# Reshaping a nanobody for a TonB C-terminal domain

The target is a TonB C-terminal domain-containing protein from Lewinellaceae.

Target sequence: MRSLFYVLFTFFIASLSLFGQTDPILEEVDQMPLYKAVCGDGEDPKFCADRAMLQYVYSSIVYPKQAVAKEAEGMVVISFVVEKNGMISNPTIYRDQVGYGAGEEVLRIVRAMNDNNPSWKPGIHEGKPVRVEYKLPVKFKLS

Starting nanobody, numbered sequentially like the target: EVQLVESGGGVVQPGGSLRLSCVASRITSRLLSMAWYRQTPGNQRDWLATIFRVGVTMYADSVKGRFTVSRDNAKNTVYLQMNSLRPEDTALYYCRDEVYDYWGQGTLVTVSS

Folding the sequences together gives this model.
Amino acid sequence: MRSLFYVLFTFFIASLSLFGQTDPILEEVDQMPLYKAVCGDGEDPKFCADRAMLQYVYSSIVYPKQAVAKEAEGMVVISFVVEKNGMISNPTIYRDQVGYGAGEEVLRIVRAMNDNNPSWKPGIHEGKPVRVEYKLPVKFKLS
Amino acid sequence: EVQLVESGGGVVQPGGSLRLSCVASRITSRLLSMAWYRQTPGNQRDWLATIFRVGVTMYADSVKGRFTVSRDNAKNTVYLQMNSLRPEDTALYYCRDEVYDYWGQGTLVTVSS
């Protein structure tokens, strides 16, 4: 009876260690993730995807009033993970040269990419969908 | 990791032209946003122009109309065409990957009579 109790405890510890694994997040892969777009025949799919992503971002962005008042300009970079299913996760401000809510505004736009069906084709590495870290640059310039 | 190498600097008379090149030698990025900066001694680096991978461009007011940024994605190269050069354009010119914050070593442009 005393030895059965120790056997059950040992099985419990081994089972718990299997639940701790997560898939790695890669930065360099055979095929980088691409923002979904309708592309013309013969068009470079990478160029088409990047154009569509930039069109979405710049048509959605609202230059923060505080940043306008301070004449603040510069680069904002948002980092996020493109998941195996094409959804994004963990959006964060990687760099914000503007301040005054500019980083948060781009963060809002990136989060909205998940509001519909997946907005991204996932990255492919060794023939399989993988998790990829993506960095999105947005330039704030008053004109 | 990206290595950026600028070239095409030199000495030119006022009113002249130069074309700078920036070649990315070991590509791990898609060069999504590339920029040109310049620096004079004792000053901060001044932003001049940005070009996105898709060819959309932005310019500082000080160079608009005289400088043109362009790119050849097949060669992983970004260019700065500088026209109507003035003595105040004398500087060390840098290429930058604006996403990963990599800088080249710079190329010197001297505009003197």
């Amino acid at each position: 009876m005393r030895s059965l109790f120790y056997v059950l405890f040992t099985f419990f510890i081994a089972s718990l260690s299997l639940f701790g694994q997560t898939d790695p997040i890669l930065e360099e892969v055979d095929q980088m993730p691409l923002y979904k777009a309708v592309c013309g025949d013969g068009e470079d799919p990478k160029f088409c995807a990047d154009r569509a992503m930039l069109q979405y971002v710049y048509s959605s962005i609202v230059y923060p009033k505080q940043a306008v008042a301070k004449e603040a300009e510069g680069m904002v970079v948002i980092s996020f993970v493109v998941e195996k299913n094409g959804m994004i996760s963990n959006p964060t401000i990687y760099r914000d040269q503007v301040g005054y809510g500019a980083g948060e505004e781009v963060l809002r736009i990136v989060r909205a990419m998940n509001d519909n069906n997946p907005s991204w084709k996932p990255g492919i590495h060794e023939g399989k969908p993988v998790r990829v870290e993506y960095k999105l640059p947005v330039k704030f310039k008053l004109s | 990791e990206v290595q950026l190498v600028e070239s095409g600097g030199g000495v030119v008379q006022p009113g002249g032209s130069l074309r700078l090149s920036c070649v990315a030698s070991r590509i791990t990025s898609r060069l999504l946003s590339m920029a040109w900066y310049r620096q004079t001694p004792g000053n901060q680096r001044d932003w001049l122009a940005t070009i996105f991978r898709v060819g959309v461009t932005m310019y500082a007011d000080s160079v608009k109309g005289r400088f043109t940024v362009s790119r050849d994605n097949a060669k992983n190269t970004v260019y700065l065409q500088m026209n109507s050069l003035r003595p105040e354009d004398t500087a060390l010119y840098y290429c930058r990957d604006e996403v990963y914050d990599y800088w080249g070593q710079g190329t010197l442009v001297t505009v003197s009579s």

All structures and effects described here are computer predictions, and real binding may differ.

## 1. L32->F

Making the swap L32->F in CDR1 leaves predicted affinity about the same. The leucine rests on P137, in one of the target's strands, whereas the phenylalanine leans against D50, in a target helix. The larger ring seems to trade one contact for another, and the starting design remains the baseline.

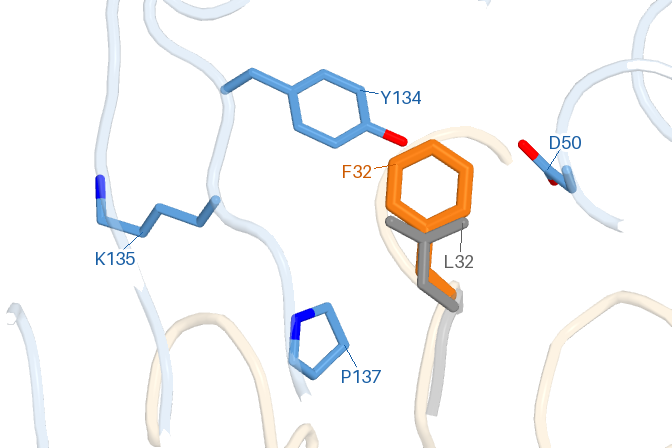
L32->F near target D50, Y134, K135 and P137, with the old side chain in gray, the new one in orange and target residues in blue. Only one of the repeated predictions is pictured each time, with dashes for its possible hydrogen bonds; some don't hold up in repeat predictions, and the text doesn't count them.

## 2. S33->T

S33->T, next door in CDR1, is expected to hurt. Serine and threonine both sit against target P137, so the contacts offer no clear explanation. Threonine adds only a methyl group, which may be awkward to fit so close to the proline ring. The serine stays.

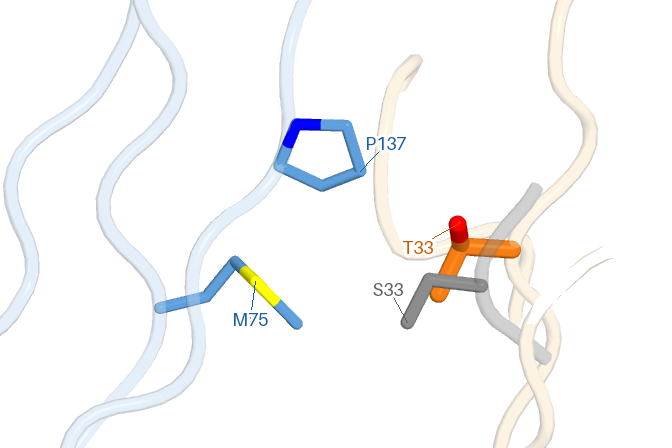
S33->T beside target M75 and P137.

## 3. T28->K/S29->N

With the paired CDR1 swaps T28->K/S29->N, predicted affinity increases. The lysine keeps the threonine's contact with target E28 and adds a salt bridge to E27, a natural match for this acidic loop. The asparagine just grazes E28, where the serine had no steady partner. Because the swaps arrive together, neither can take sole credit, and both enter the baseline.

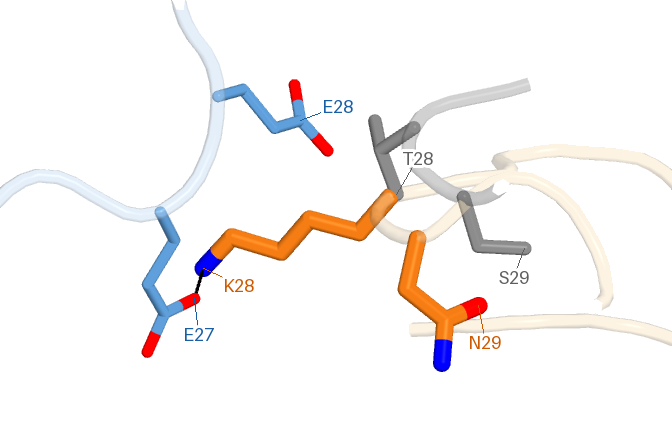
T28->K/S29->N next to target E27 and E28.

## 4. R53->Y

In CDR2, R53->Y is expected to help. The arginine forms a salt bridge with target D50, while the tyrosine lies against K46, F47 and D50, covering more of that helix.

The aspartate still finds a partner: the binder's R30 takes over the salt bridge and also touches target K46. Binder L32 gains a contact with target Y134, although binder M58 loses one with K141. The likely advantage is having both aromatic packing and a charge pair on the helix. Y53 is carried forward.

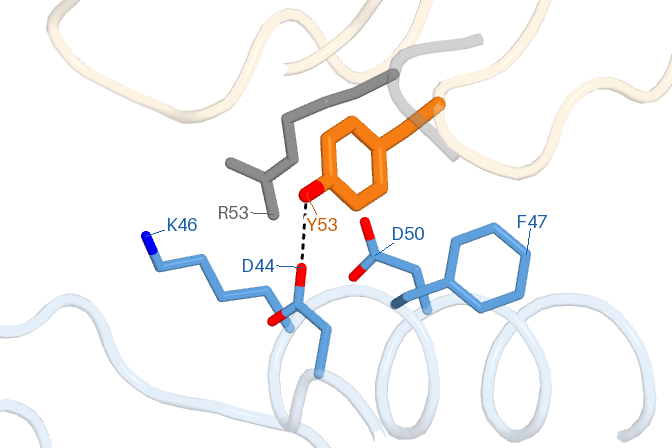
R53->Y with target D44, K46, F47 and D50.

## 5. V54->P

Predicted affinity decreases sharply with V54->P in CDR2. The valine nestles against F47, D50 and R51 on the target helix, but the proline hardly reaches D50. Several CDR1 contacts also vanish, including the salt bridge from binder K28 to target E27. Proline restricts the backbone and may bend the loop out of register, so the baseline keeps valine.

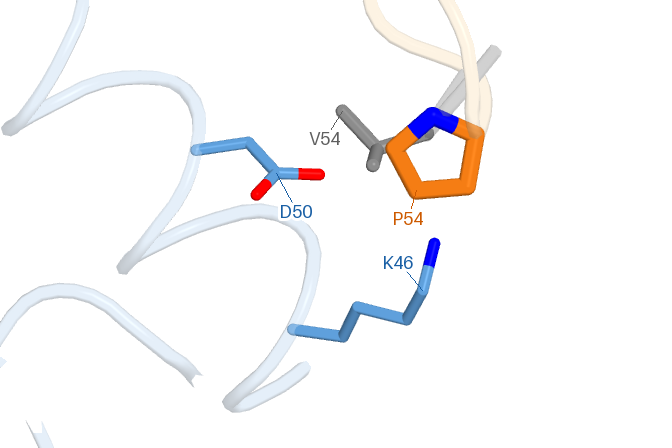
V54->P near target K46 and D50, with the old binder laid onto the new pose.

## 6. Y53->W

The CDR2 swap Y53->W makes little difference to predicted affinity. Tryptophan gives up the tyrosine's contacts with target K46 and F47, hydrogen bonds to D50, and packs against target M53, L54 and P137. Elsewhere, binder D101 gains a salt bridge to target R95, while binder L32 leaves Y134. Gains and losses apparently balance, suggesting that either aromatic ring suits this position. Tyrosine is retained.

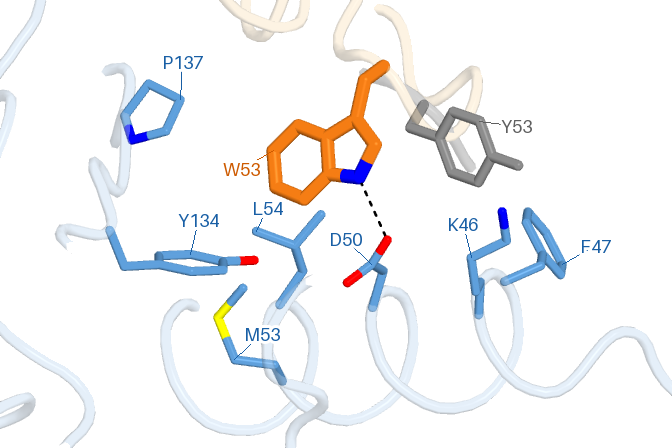
Y53->W among target K46, F47, D50, M53, L54, Y134 and P137.

## 7. K28->M

Back in CDR1, K28->M is expected to hurt. Methionine is long and flexible like lysine and still touches target E28, but it has no charge to pair with E27. Binder R30 also loses its hold on target K46 and D50. Since N29 is unchanged, this mutant suggests that the lysine is useful in its own right, probably through its charge. K28 stays.

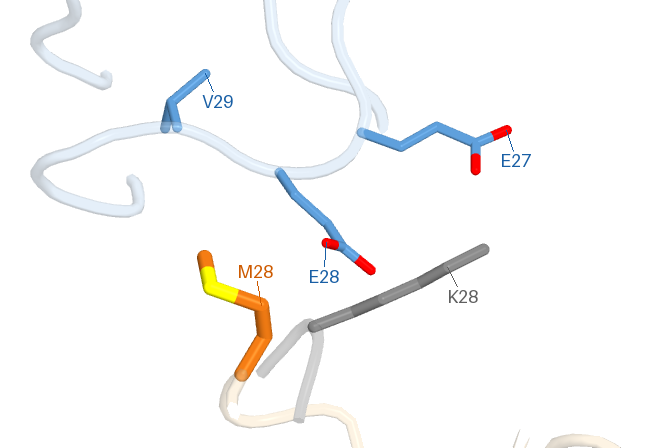
K28->M beside target E27, E28 and V29.

## 8. V99->T

Predicted affinity increases with V99->T in CDR3. Threonine has nearly the shape of valine and keeps its packing against target K135 and P137. A backbone hydrogen bond to target R95 appears, though the salt bridge from binder K28 to target E27 drops out. Exchanging a methyl for a hydroxyl may suit a surface flanked by charged residues without demanding more room. T99 joins the baseline.

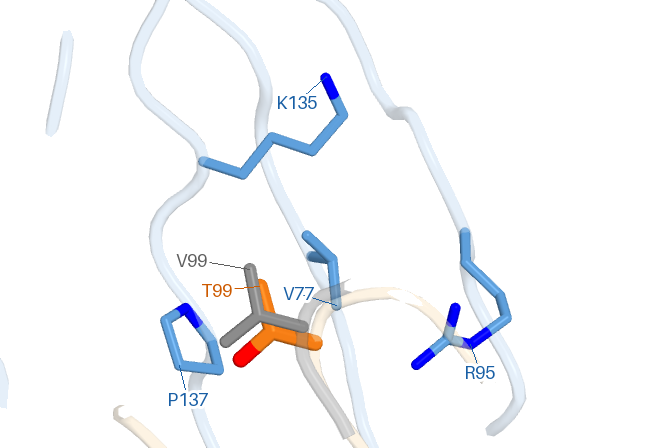
V99->T with target V77, R95, K135 and P137.

## 9. S33->F

The CDR1 swap S33->F is expected to hurt badly. Where serine touches only target P137, phenylalanine also reaches M75, V138 and K139. However, binder F52 loses its contact with K139, and binder L32 loses Y134. The ring may be crowding its neighbors out of place, which would fit the earlier setback with threonine. A residue can touch more of the target and still make a poorer design, and the baseline is unchanged.

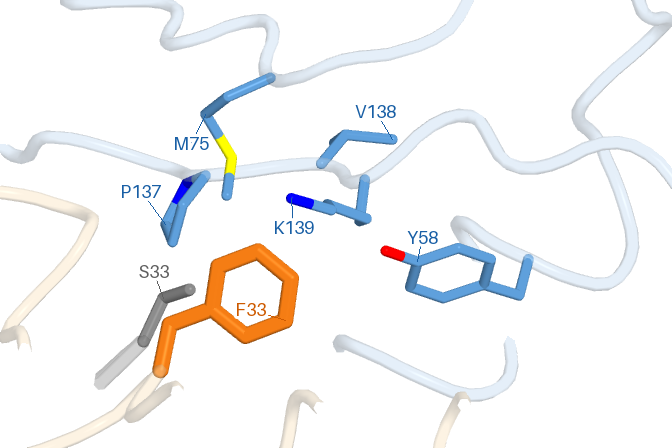
S33->F among target Y58, M75, P137, V138 and K139.

## 10. T99->I

With T99->I in CDR3, predicted affinity decreases steeply. Isoleucine keeps both the packing on target K135 and P137 and the backbone hydrogen bond to R95, so that bond alone is not enough. The losses lie elsewhere: binder L32 comes off target P137, and binder F52 off K139. A side chain larger than valine or threonine may wedge the surfaces apart. Threonine remains.

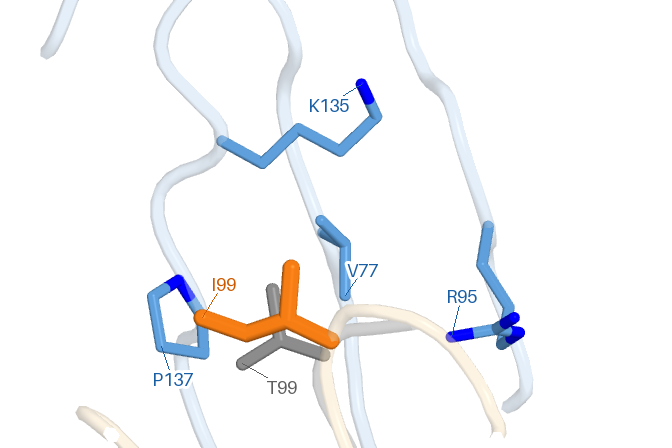
T99->I with target V77, R95, K135 and P137.

## 11. S33->D/Y59->L

Combining S33->D in CDR1 with Y59->L in CDR2 is expected to hurt a great deal. The aspartate still touches target P137, and the leucine, like the tyrosine, only brushes K141. Yet binder L32 loses both Y134 and P137, and binder R30 loses its salt bridge to target D50. A charge pressed against a nonpolar proline is a plausible cause, but the two swaps cannot be separated here. Neither is kept.

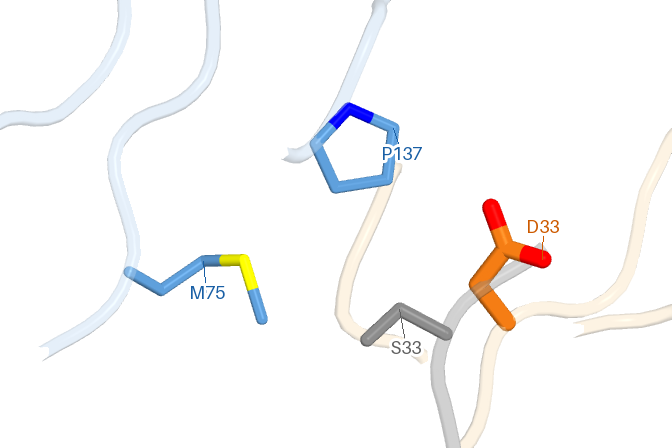
S33->D beside target M75 and P137.

## 12. V54->F

V54->F in CDR2 brings a large decrease in predicted affinity. The ring keeps the valine's contacts with target F47 and D50 and exchanges R51 for L54. Across the interface, binder L32 and F52 lose target Y134 and K139, respectively. Extra bulk against the helix may disturb the nanobody's seating on the strands, and the swap is dropped.

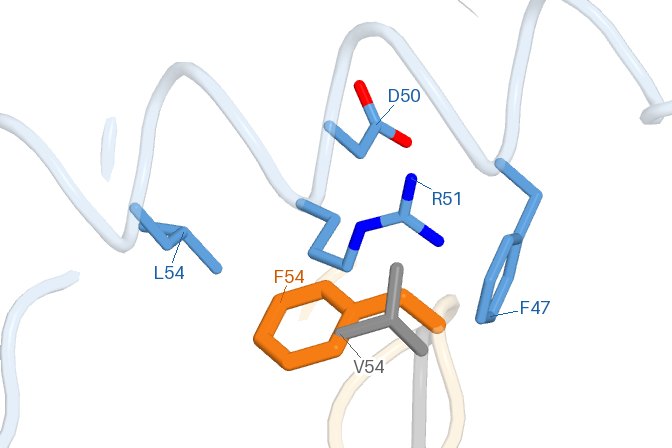
V54->F against target F47, D50, R51 and L54.

## 13. T99->D

Predicted affinity falls far below the baseline with T99->D in CDR3. Although target R95 and K135 offer positive charges nearby, the aspartate forms no salt bridge. It loses the threonine's backbone hydrogen bond and only skims K135 and P137. The whole nanobody shifts, and binder L32 leaves target Y134 and P137. This spot seems to tolerate a hydroxyl much better than a carboxylate, so T99 stays.

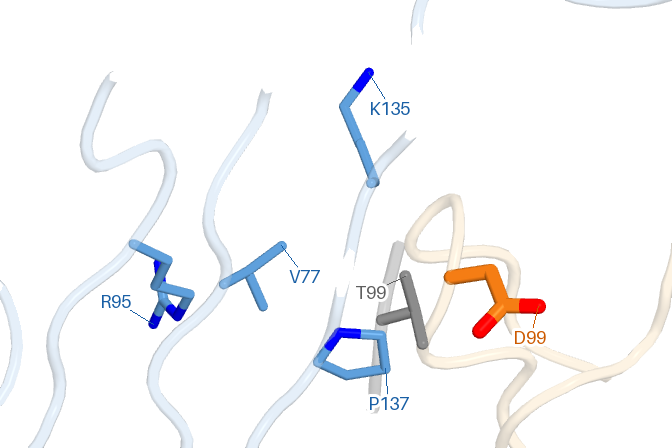
T99->D with target V77, R95, K135 and P137.

## 14. V54->L

The CDR2 swap V54->L is expected to hurt severely. Leucine is just one carbon larger, yet of the valine's partners, target F47, D50 and R51, it keeps only D50. Binder Y53 also loses F47, and binder R30 loses its salt bridge. Taken with proline and phenylalanine, this suggests that the site depends on valine's compact shape, branched close to the backbone. Valine is kept.

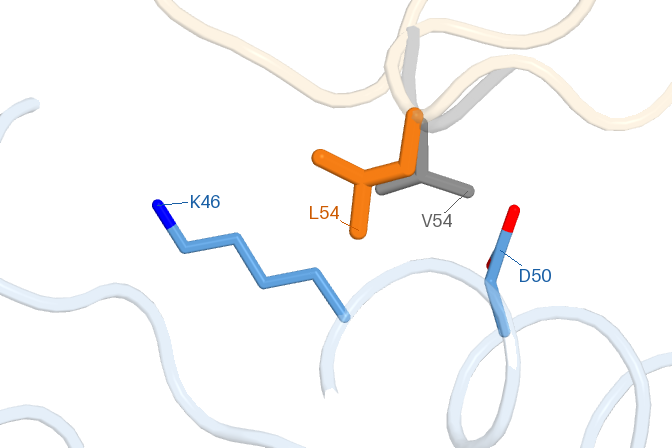
V54->L near target K46 and D50, with the old binder laid onto the new pose.

## 15. Y100->N

Y100->N in CDR3 is expected to help. The tyrosine packs against target K135, while the asparagine makes only glancing contact with target Y94, R95 and K135. These contacts do not explain the gain, though a smaller polar residue might let the loop settle more easily. The swap is carried forward.

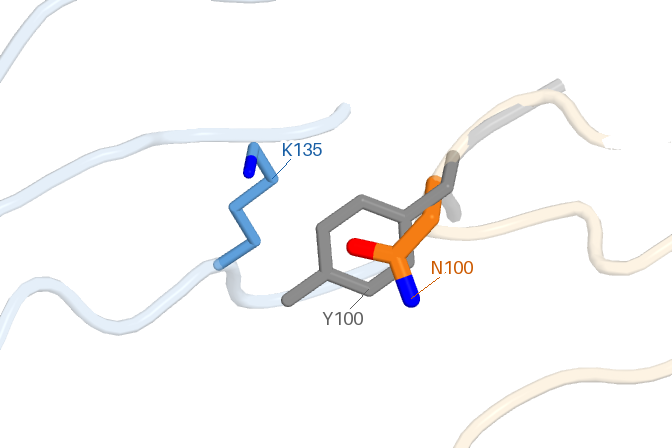
Y100->N beside target K135.

## What the target favors

The best design carries T28->K/S29->N/R53->Y/V99->T/Y100->N, and its predicted affinity is far higher than that of the starting nanobody.

Final sequence: EVQLVESGGGVVQPGGSLRLSCVASRIKNRLLSMAWYRQTPGNQRDWLATIFYVGVTMYADSVKGRFTVSRDNAKNTVYLQMNSLRPEDTALYYCRDETNDYWGQGTLVTVSS

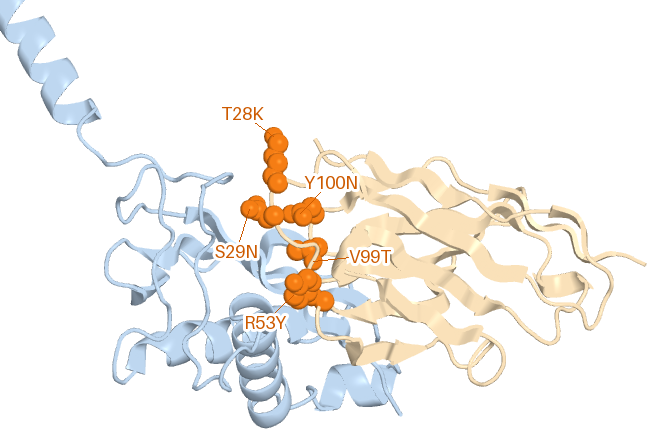
The whole final complex, with the target in pale blue, the binder in pale orange and the side chains that differ from the start as orange spheres.

The confidently modelled interface spans a helix, neighboring strands and an acidic loop. Against the helix, the predictions favor an aromatic residue at binder position 53 and valine at 54, which together cover target K46, F47, D50 and R51. Binder R30 supplies the salt bridge to D50. At the acidic loop, they favor a positive charge at binder position 28. In the final model this lysine pairs with target E28, while binder N29 hydrogen bonds to the backbone of E27.

On the strands, target P137 is the hub, touched by binder L32, S33, F52 and T99. Small, uncharged side chains do best at 33 and 99, serine and threonine respectively, and asparagine is preferred over tyrosine at 100. Salt bridges from binder E98 to target K139 and from binder D61 to target K141 appear in both the starting and final models, as does packing by binder W47 and M58, though no mutant tests these positions.

The predictions argue against extra bulk at binder positions 33, 54 and 99, proline at 54, loss of the charge at 28, and a negative charge at 99 or possibly 33. They favor side chains that fit without displacing their neighbors, since the most damaging swaps repeatedly pull binder L32 or F52 away from the target's strands.